Fitting a minibinder to a PemK/MazF family toxin

How does a small protein hold on to a surface that is partly oily and partly polar? This site on a type II toxin-antitoxin system PemK/MazF family toxin from Photorhabdus mixes hydrocarbon side chains with hydroxyls, charges and exposed backbone, and a binder must cover the former without leaving the latter short of partners. All structures and outcomes here are computed, and none has been tested by experiment.

Target sequence: MAQQHKTIRFTPLATIGSIVWCRFPESVGMPGPKSRPALVIAVSPTDHAVIVVYGTSQKTHQIYPGEFLIQTTDIDFELTGLAYDTKFNLNNEVKLFYDSNWFEVAPAWRALPIPVTPRMGTLPASYYDAARRAAAHLKK

Starting binder, 93 residues: QKKMTAEDFDKAFEELMKIAKEGDEEAFYEYFNKYFSGDSFFSDDDSDDDSSLSFVDLFLLYLFLLSKVQNGSDESEEDEEIRREFLEKFRSR

Co-folded model of the target and the binder:
Amino acid sequence: MAQQHKTIRFTPLATIGSIVWCRFPESVGMPGPKSRPALVIAVSPTDHAVIVVYGTSQKTHQIYPGEFLIQTTDIDFELTGLAYDTKFNLNNEVKLFYDSNWFEVAPAWRALPIPVTPRMGTLPASYYDAARRAAAHLKK
Amino acid sequence: QKKMTAEDFDKAFEELMKIAKEGDEEAFYEYFNKYFSGDSFFSDDDSDDDSSLSFVDLFLLYLFLLSKVQNGSDESEEDEEIRREFLEKFRSR
Repeated sequence: MAQQHKTIRFTPLATIGSIVWCRFPESVGMPGPKSRPALVIAVSPTDHAVIVVYGTSQKTHQIYPGEFLIQTTDIDFELTGLAYDTKFNLNNEVKLFYDSNWFEVAPAWRALPIPVTPRMGTLPASYYDAARRAAAHLKK
Repeated sequence: QKKMTAEDFDKAFEELMKIAKEGDEEAFYEYFNKYFSGDSFFSDDDSDDDSSLSFVDLFLLYLFLLSKVQNGSDESEEDEEIRREFLEKFRSR
């Protein structure tokens, strides 16, 4: 019999501004086939859940409305825990329980200490203007 | 059906600005989540209501206030403009 996976609730709950390793859903209710960065834009302590937006290192030379870019050359990039130029898309947030159904422990890209939660890092406040400009093009 | 009012936001903003001027980043995270976590934004499963702050609005507010914590700036005119911008989201539509 295949090993049954038990849902593990990750603690503490991620905070707003966290960058987390997320099985971001491609279909409603279905964890994605592989993990990617996601940005926590809101939290629900009552539900032990977070609201996240999609991150990708693909096509980062093209920034569409609702997206903002984080570059490896930015002075505070190391705070993010990312390895590549990455863009986040503010258009389509999703609420996910902060547990092993939806998240994985962050990658150990030679980071110390070795991660034990999905949290990779934090979005620095220096991105406020970029995020505000991206948000100005959102449809509700 | 309690939603955050303009008065509630105003009080929260003032408190968080005081914490930011002290530069206490851990206190900032604690009190930000106290005022702006969950219950203000998850009481309605239908996302078609005109709630005063969207999740993205909340995120932008977070980044703005965090910049005050991390930079230690006491710029008051920009602070008042941002405060007014967010307060306008509590007007009826």

Each trial mutates the best binder so far, called the baseline. Mutated residues belong to the binder, and the residues they touch belong to the target.

What does Phe32Leu + Leu63Ala do? Phe32, in helix 2, rests on Ile16, while Leu63, in helix 3, meets Leu123 and Tyr128. Computed binding drops sharply. Leu32 makes no lasting contact, Ala63 keeps only Tyr128, and the binder's Phe59 loses Ile16. Smaller side chains probably leave the oily surface poorly covered.

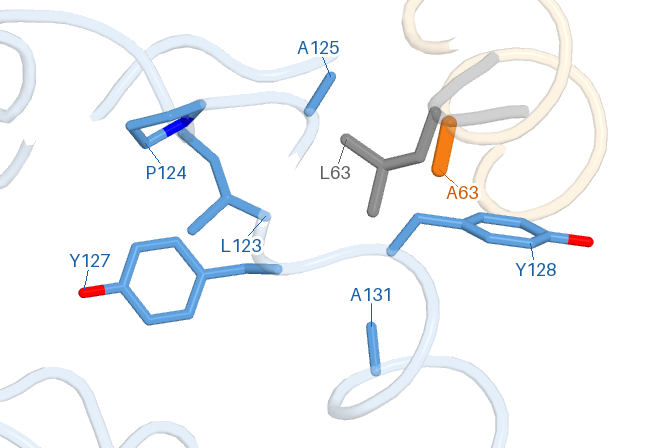
Leu63Ala near Leu123 and Tyr128, with the old side chain gray, the new one orange and target residues blue. Throughout, dashed lines are the polar contacts of just the one model drawn; the text counts only contacts that most of the models share.

How does Phe42His + Val56Ile + Leu60Glu + Tyr62Arg fare? Phe42 touches Ser44, Val56 touches Leu138, Leu60 meets Ala131 and Arg132, and Tyr62 lies against Ile16 and Gly17, hydrogen-bonding to the Ile16 backbone. The variant ranks far lower, with no reliable placement on the target. New charges on the contact face of helix 3 are plausible causes, though none is isolated.

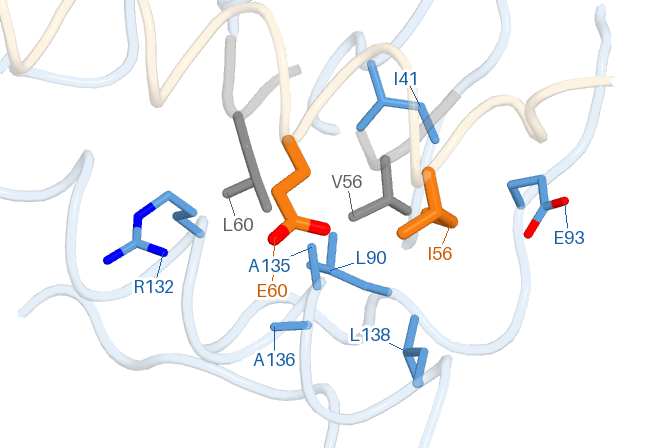
Val56Ile and Leu60Glu near Arg132 and Leu138.

What follows from Phe59His? Phe59, in helix 3, sits among Ile16, Leu39, Ile41 and Leu123. This single mutation is predicted to weaken binding greatly, leaving the binder's position uncertain. Histidine is smaller and more polar, and this hydrocarbon pocket probably offers its nitrogens little compensation for lost water.

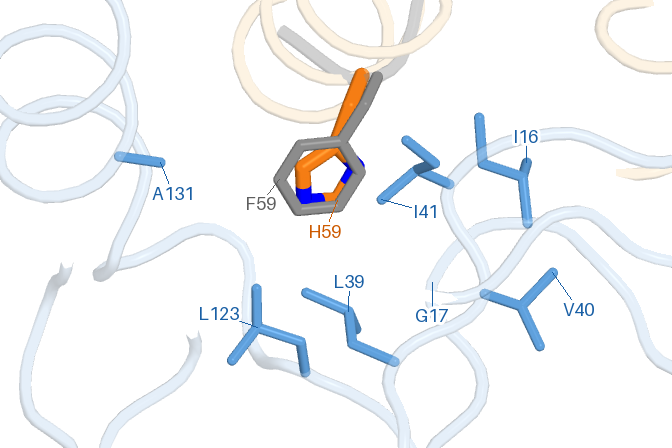
Phe59His, overlaid on the earlier design's pose, among Ile16, Leu39, Ile41 and Leu123.

And Leu63Glu? The leucine spans Leu123 and Tyr128. Computed binding goes down. Glutamate retains Tyr128 but loses Leu123, suggesting that a carboxylate is ill suited to this nonpolar spot.

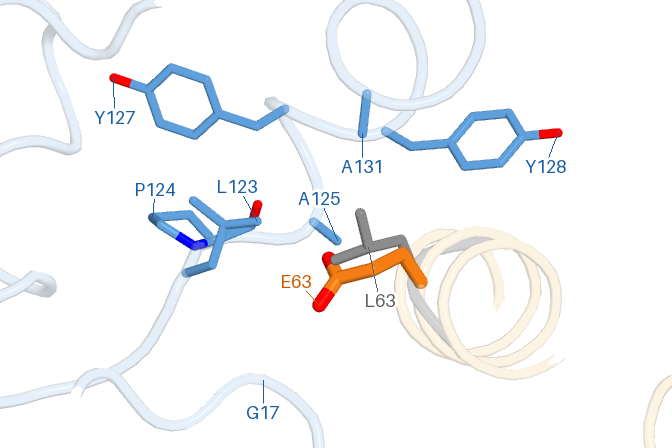
Leu63Glu beside Leu123 and Tyr128.

Where does Phe55Asn + Tyr62Leu + Leu63Arg + Leu66Phe lead? Phe55 contacts Ile41, Ala42, Ile51 and Glu93; Tyr62 covers Ile16 and Gly17; Leu63 meets Leu123 and Tyr128; and Leu66 touches Ala125. The design ranks much lower, and no dependable complex emerges. Polar groups at 55 and 63 may disrupt the oily face, but the four effects cannot be separated.

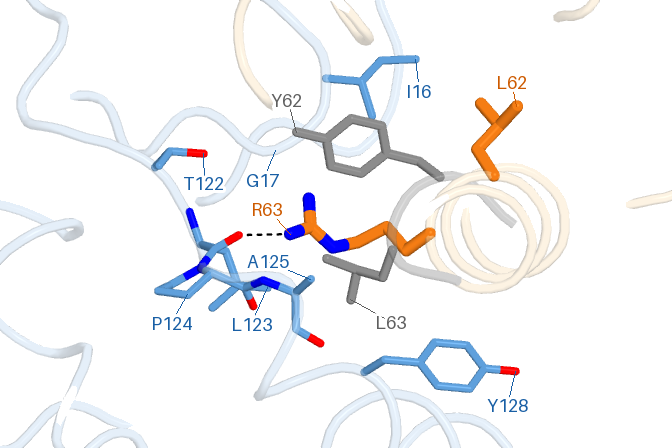
Leu63Arg and Tyr62Leu near Ile16, Leu123 and Tyr128.

What about Ser37Ala + Phe42Tyr + Leu63Asp + Phe64Tyr? Loop residues Ser37 and Phe42 touch Pro45 and Ser44 respectively, and Leu63 and Phe64 both lean on Tyr128. Predicted binding falls steeply, without a trustworthy bound arrangement. Asp63 is a reasonable suspect, since glutamate alone is unfavorable there.

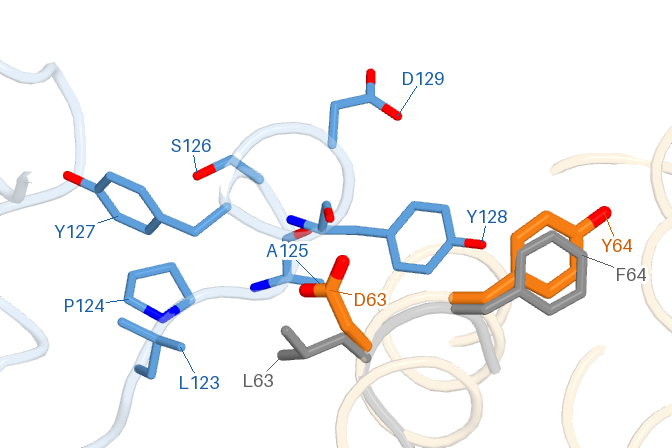
Leu63Asp and Phe64Tyr, overlaid on the earlier design's pose, near Leu123 and Tyr128.

What comes of Asp57Arg + Leu58Phe + Phe59Met + Tyr62Glu? Asp57 has no lasting contact and Leu58 only grazes Ile16, Ile41 and Ala42, whereas Phe59 and Tyr62 both press against Ile16. The ranking is far lower and the docking uncertain. Removing both rings may uncover the Ile16 patch, although the other mutations could contribute.

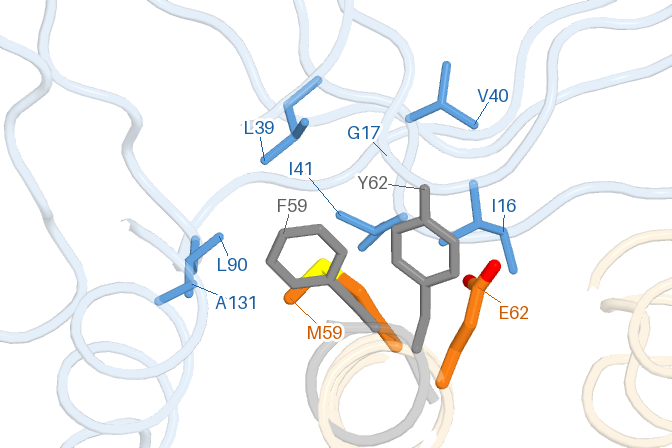
Phe59Met and Tyr62Glu near Ile16, Leu39 and Ile41.

How does the binder respond to Ser67Glu? Ser67, in helix 3, just brushes Ala125. The mutation is predicted to strengthen binding and enters the baseline. Glu67 lies along Tyr128 and forms a salt bridge with Arg132, so this acid, unlike Glu63, finds a countercharge, which likely explains the gain. Elsewhere, the binder's Tyr29 gains Thr15 and Ile16, including a hydrogen bond to the Ile16 backbone, while Phe55 loses Ile41 and Glu93, and Leu60 loses Ala131.

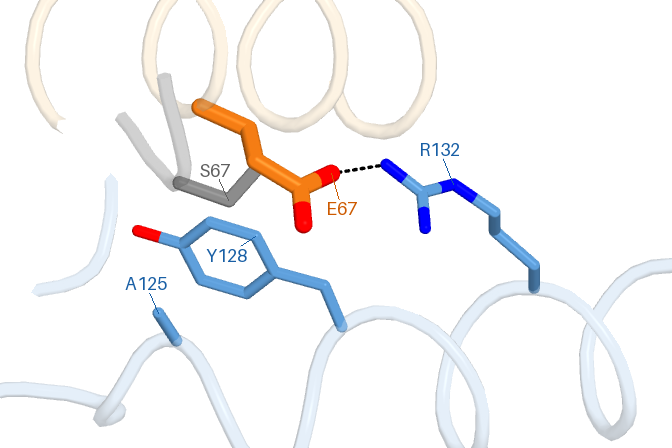
Ser67Glu with Ala125, Tyr128 and Arg132.

What happens with Glu14Asp + Phe55Tyr? Glu14, in helix 1, has no regular target partner, and Phe55 now rests on Ala42 and Ile51. The ranking hardly moves. Asp14 also goes unpartnered, while Tyr55 adds Ile41 and Glu93 to no evident benefit.

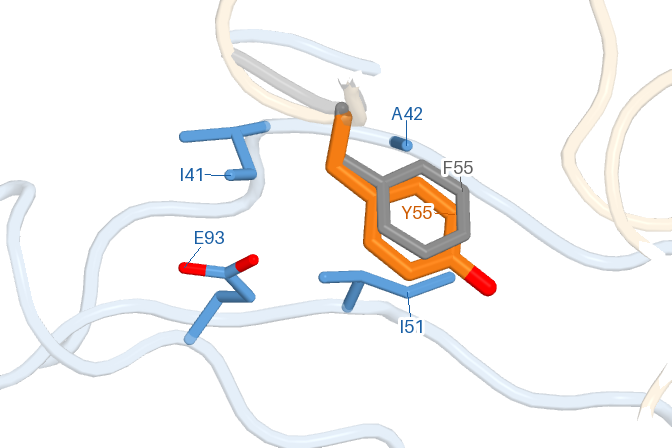
Phe55Tyr near Ile41, Ala42, Ile51 and Glu93.

And Phe55Tyr alone? The starting point is again a ring against Ala42 and Ile51. Computed binding stays level. Tyrosine keeps both and reaches Glu93, so there seems to be room for a hydroxyl but little reward.

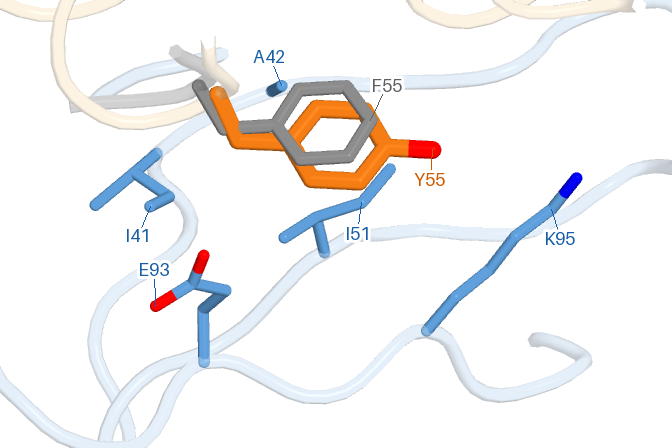
Phe55Tyr with Ala42, Ile51 and Glu93.

How does Tyr29Asn + Tyr62Ala + Phe64Tyr + Leu66Met compare? Tyr29 holds Thr15 and Ile16, Tyr62 touches Ile16, and Phe64 and Leu66 skim Arg132 and Tyr128 respectively. It ranks lower. Asn29 loses the contacts and hydrogen bond, Ala62 still meets Ile16, and Tyr64 and Met66 remain marginal. Losing two rings around Ile16 may be the cost.

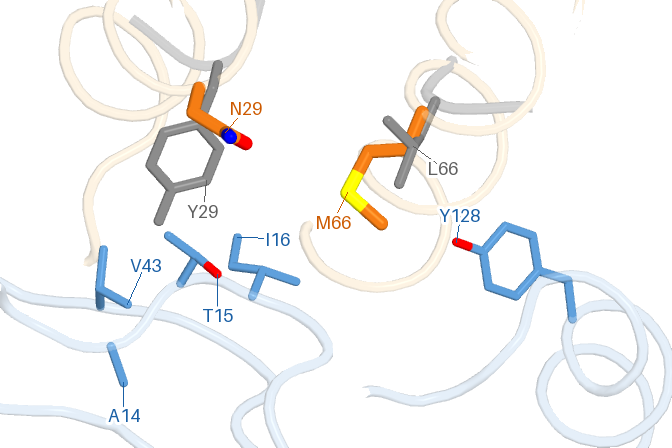
Tyr29Asn and Leu66Met with Thr15, Ile16 and Tyr128.

What is the effect of Tyr29Glu + Val56Ile? Tyr29 covers Thr15 and Ile16, and Val56 meets Leu138. The pair is predicted to weaken binding. Glu29 merely grazes Thr15, while Ile56 keeps Leu138 and adds Leu90. Either the lost ring or the added bulk could be responsible.

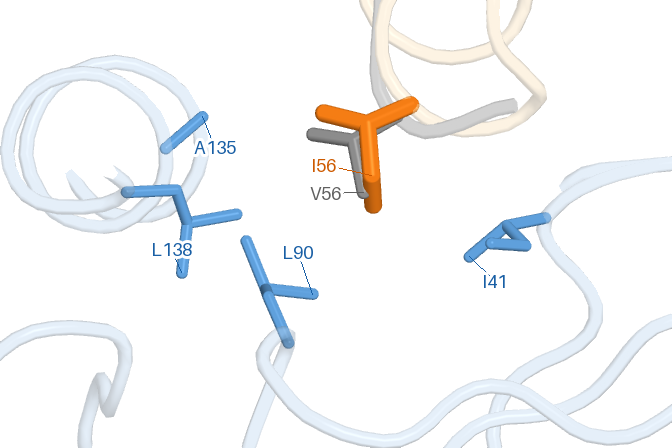
Val56Ile near Leu90 and Leu138.

What does Tyr29Asp + Phe55Tyr + Leu66Met + Ile82Val bring? Tyr29 and Phe55 have the contacts just described, Leu66 skims Tyr128, and Ile82, in helix 4, has no steady partner. The design ranks about even. Asp29 keeps only Thr15, Tyr55 trades Ala42 for Glu93, and the other two change little. Tyr29 thus seems dispensable in this combination; the contacts do not explain why aspartate fares differently from glutamate.

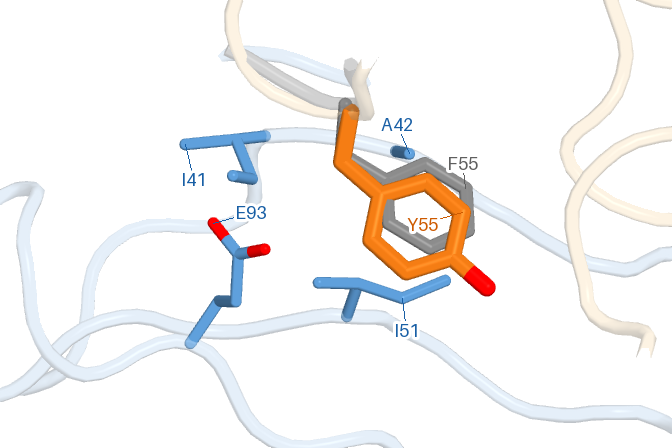
Phe55Tyr beside Ala42, Ile51 and Glu93.

What of Tyr29Asp + Ser43Gly + Phe55Tyr + Leu66Met? The binder's Ser43 is a loop residue without lasting target contact, and the other three start as before. Predicted binding is essentially unchanged. Asp29 only brushes Thr15, Tyr55 adds Glu93, and Gly43 and Met66 gain nothing, again suggesting that the Tyr29 hydrogen bond is optional.

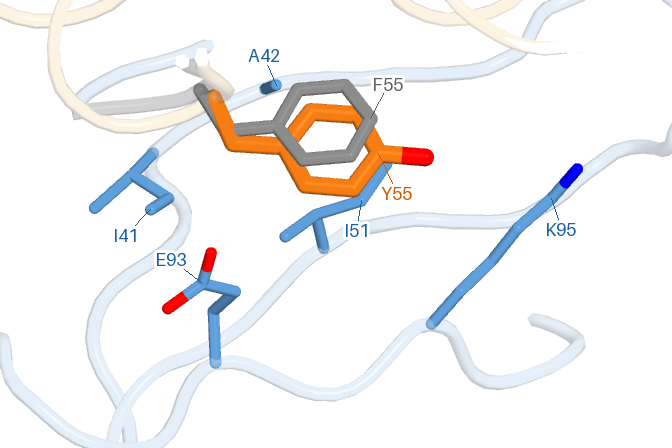
Phe55Tyr near Ile51, Glu93 and Lys95.

How does Gly38Val play out? Gly38, in the loop, makes a backbone-to-backbone hydrogen bond with Val43. Computed binding holds steady. Valine preserves the bond and touches Ala42, Val43, Ser44 and Ile51, but the binder's Phe55 loses Ala42, so gains and losses may cancel.

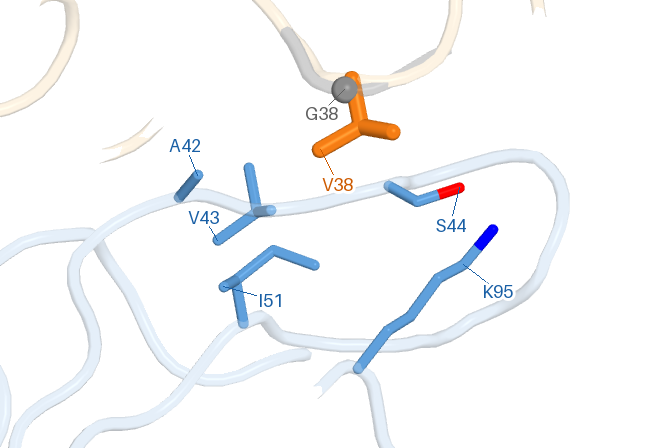
Gly38Val among Ala42, Val43, Ser44 and Ile51.

Where does Asn33Met + Ile82Val land? Asn33, in helix 2, lightly brushes Ile16 and Val43, and Ile82 has no steady contact. The pair ranks higher and joins the baseline. Met33 settles against Val43 and Pro45, while Val82 remains unengaged. A flexible nonpolar chain suits those neighbors and is the likelier contributor, though it is not tested alone.

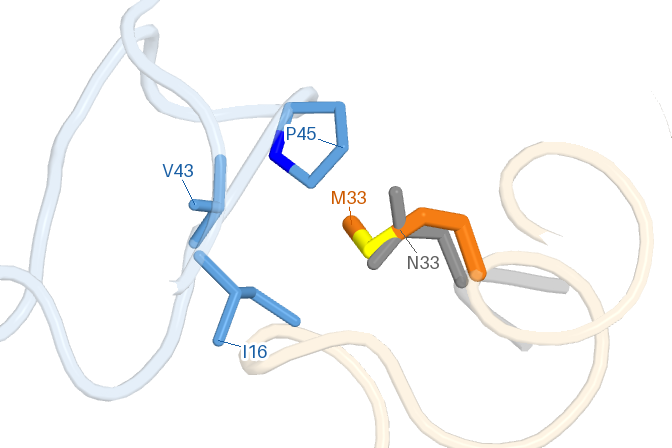
Asn33Met with Ile16, Val43 and Pro45.

What results from Glu14Asp + Gly38Ala + Phe42Tyr + Leu66Met? Glu14 is unpartnered, Gly38 bonds to the Val43 backbone, Phe42 now contacts Ser44, Ile51 and Lys95, and Leu66 skims Tyr128. Computed binding goes up, and all four are carried forward. Ala38 keeps the bond and adds Ser44, Tyr42 loses steady contact, and Asp14 and Met66 change little. Alanine may steady the loop, but the contacts do not clearly explain the gain.

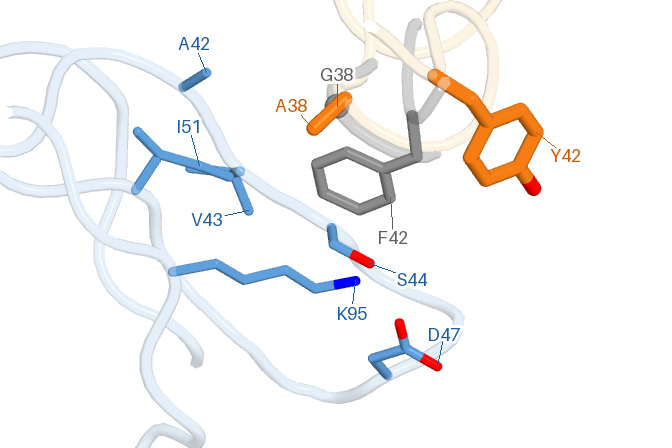
Gly38Ala and Phe42Tyr near Val43, Ser44, Ile51 and Lys95.

How does Tyr29His + Asp39Gln + Leu63Phe + Phe64Met turn out? Tyr29 holds Thr15 and Ile16, Leu63 meets Tyr128, and Phe64 grazes Arg132. Asp39 hydrogen-bonds to Ser44 and Thr46, despite the like charge of nearby Asp47. The set is predicted to weaken binding severely. His29 loses contact, and Gln39 bonds to those partners only through backbone. Phe63 spreads over Leu123, Pro124, Ala125, Tyr127 and Tyr128, and Met64 also reaches Tyr128, which the binder's Glu67 loses. Crowding there, or the reduced loop bonding, may outweigh the extra contacts.

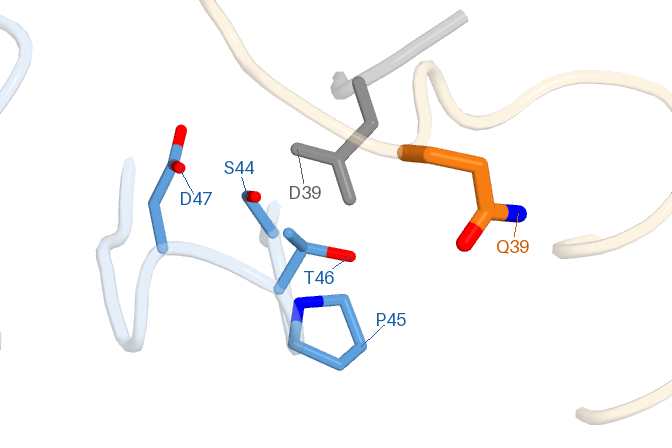
Asp39Gln near Ser44, Thr46 and Asp47.

The best design carries Glu14Asp + Asn33Met + Gly38Ala + Phe42Tyr + Leu66Met + Ser67Glu + Ile82Val. It ranks far above the start, with a confidently predicted interface.

Final binder: QKKMTAEDFDKAFDELMKIAKEGDEEAFYEYFMKYFSADSFYSDDDSDDDSSLSFVDLFLLYLFLMEKVQNGSDESEEDEEVRREFLEKFRSR

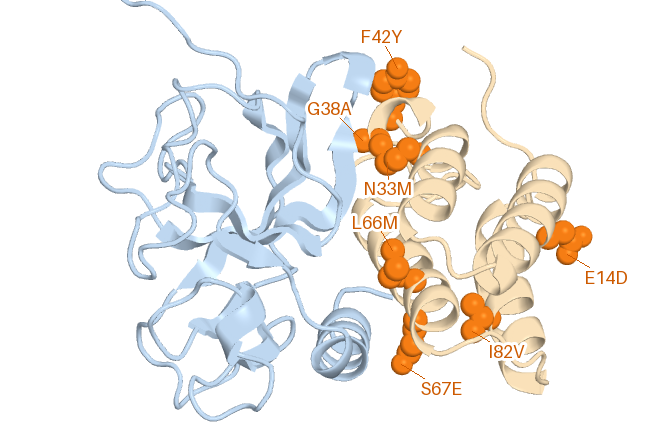
The final complex, target pale blue and binder pale orange, with side chains that differ from the start as orange spheres.

So what does this target want? The predictions favor a nonpolar center, with binder Phe59 against target Ile16, Leu39 and Ile41, and Leu63 against Tyr128. Either phenylalanine or tyrosine serves at 55. Binder Phe32, Val56, Leu60 and Tyr62 complete the covering, though their individual worth is untested.

Around that center, the predictions favor glutamate at binder position 67, reaching target Arg132, and, less certainly, methionine at 33 over Val43 and Pro45. The preferred loop has alanine at 38 bonding to the target's Val43 backbone and aspartate at 39 bonding to Ser44 and Thr46. The clearest things to avoid are histidine at 59 and an acid at 63; combinations that shrink or charge the oily face also rank poorly, and extra contacts alone do not guarantee stronger predicted binding.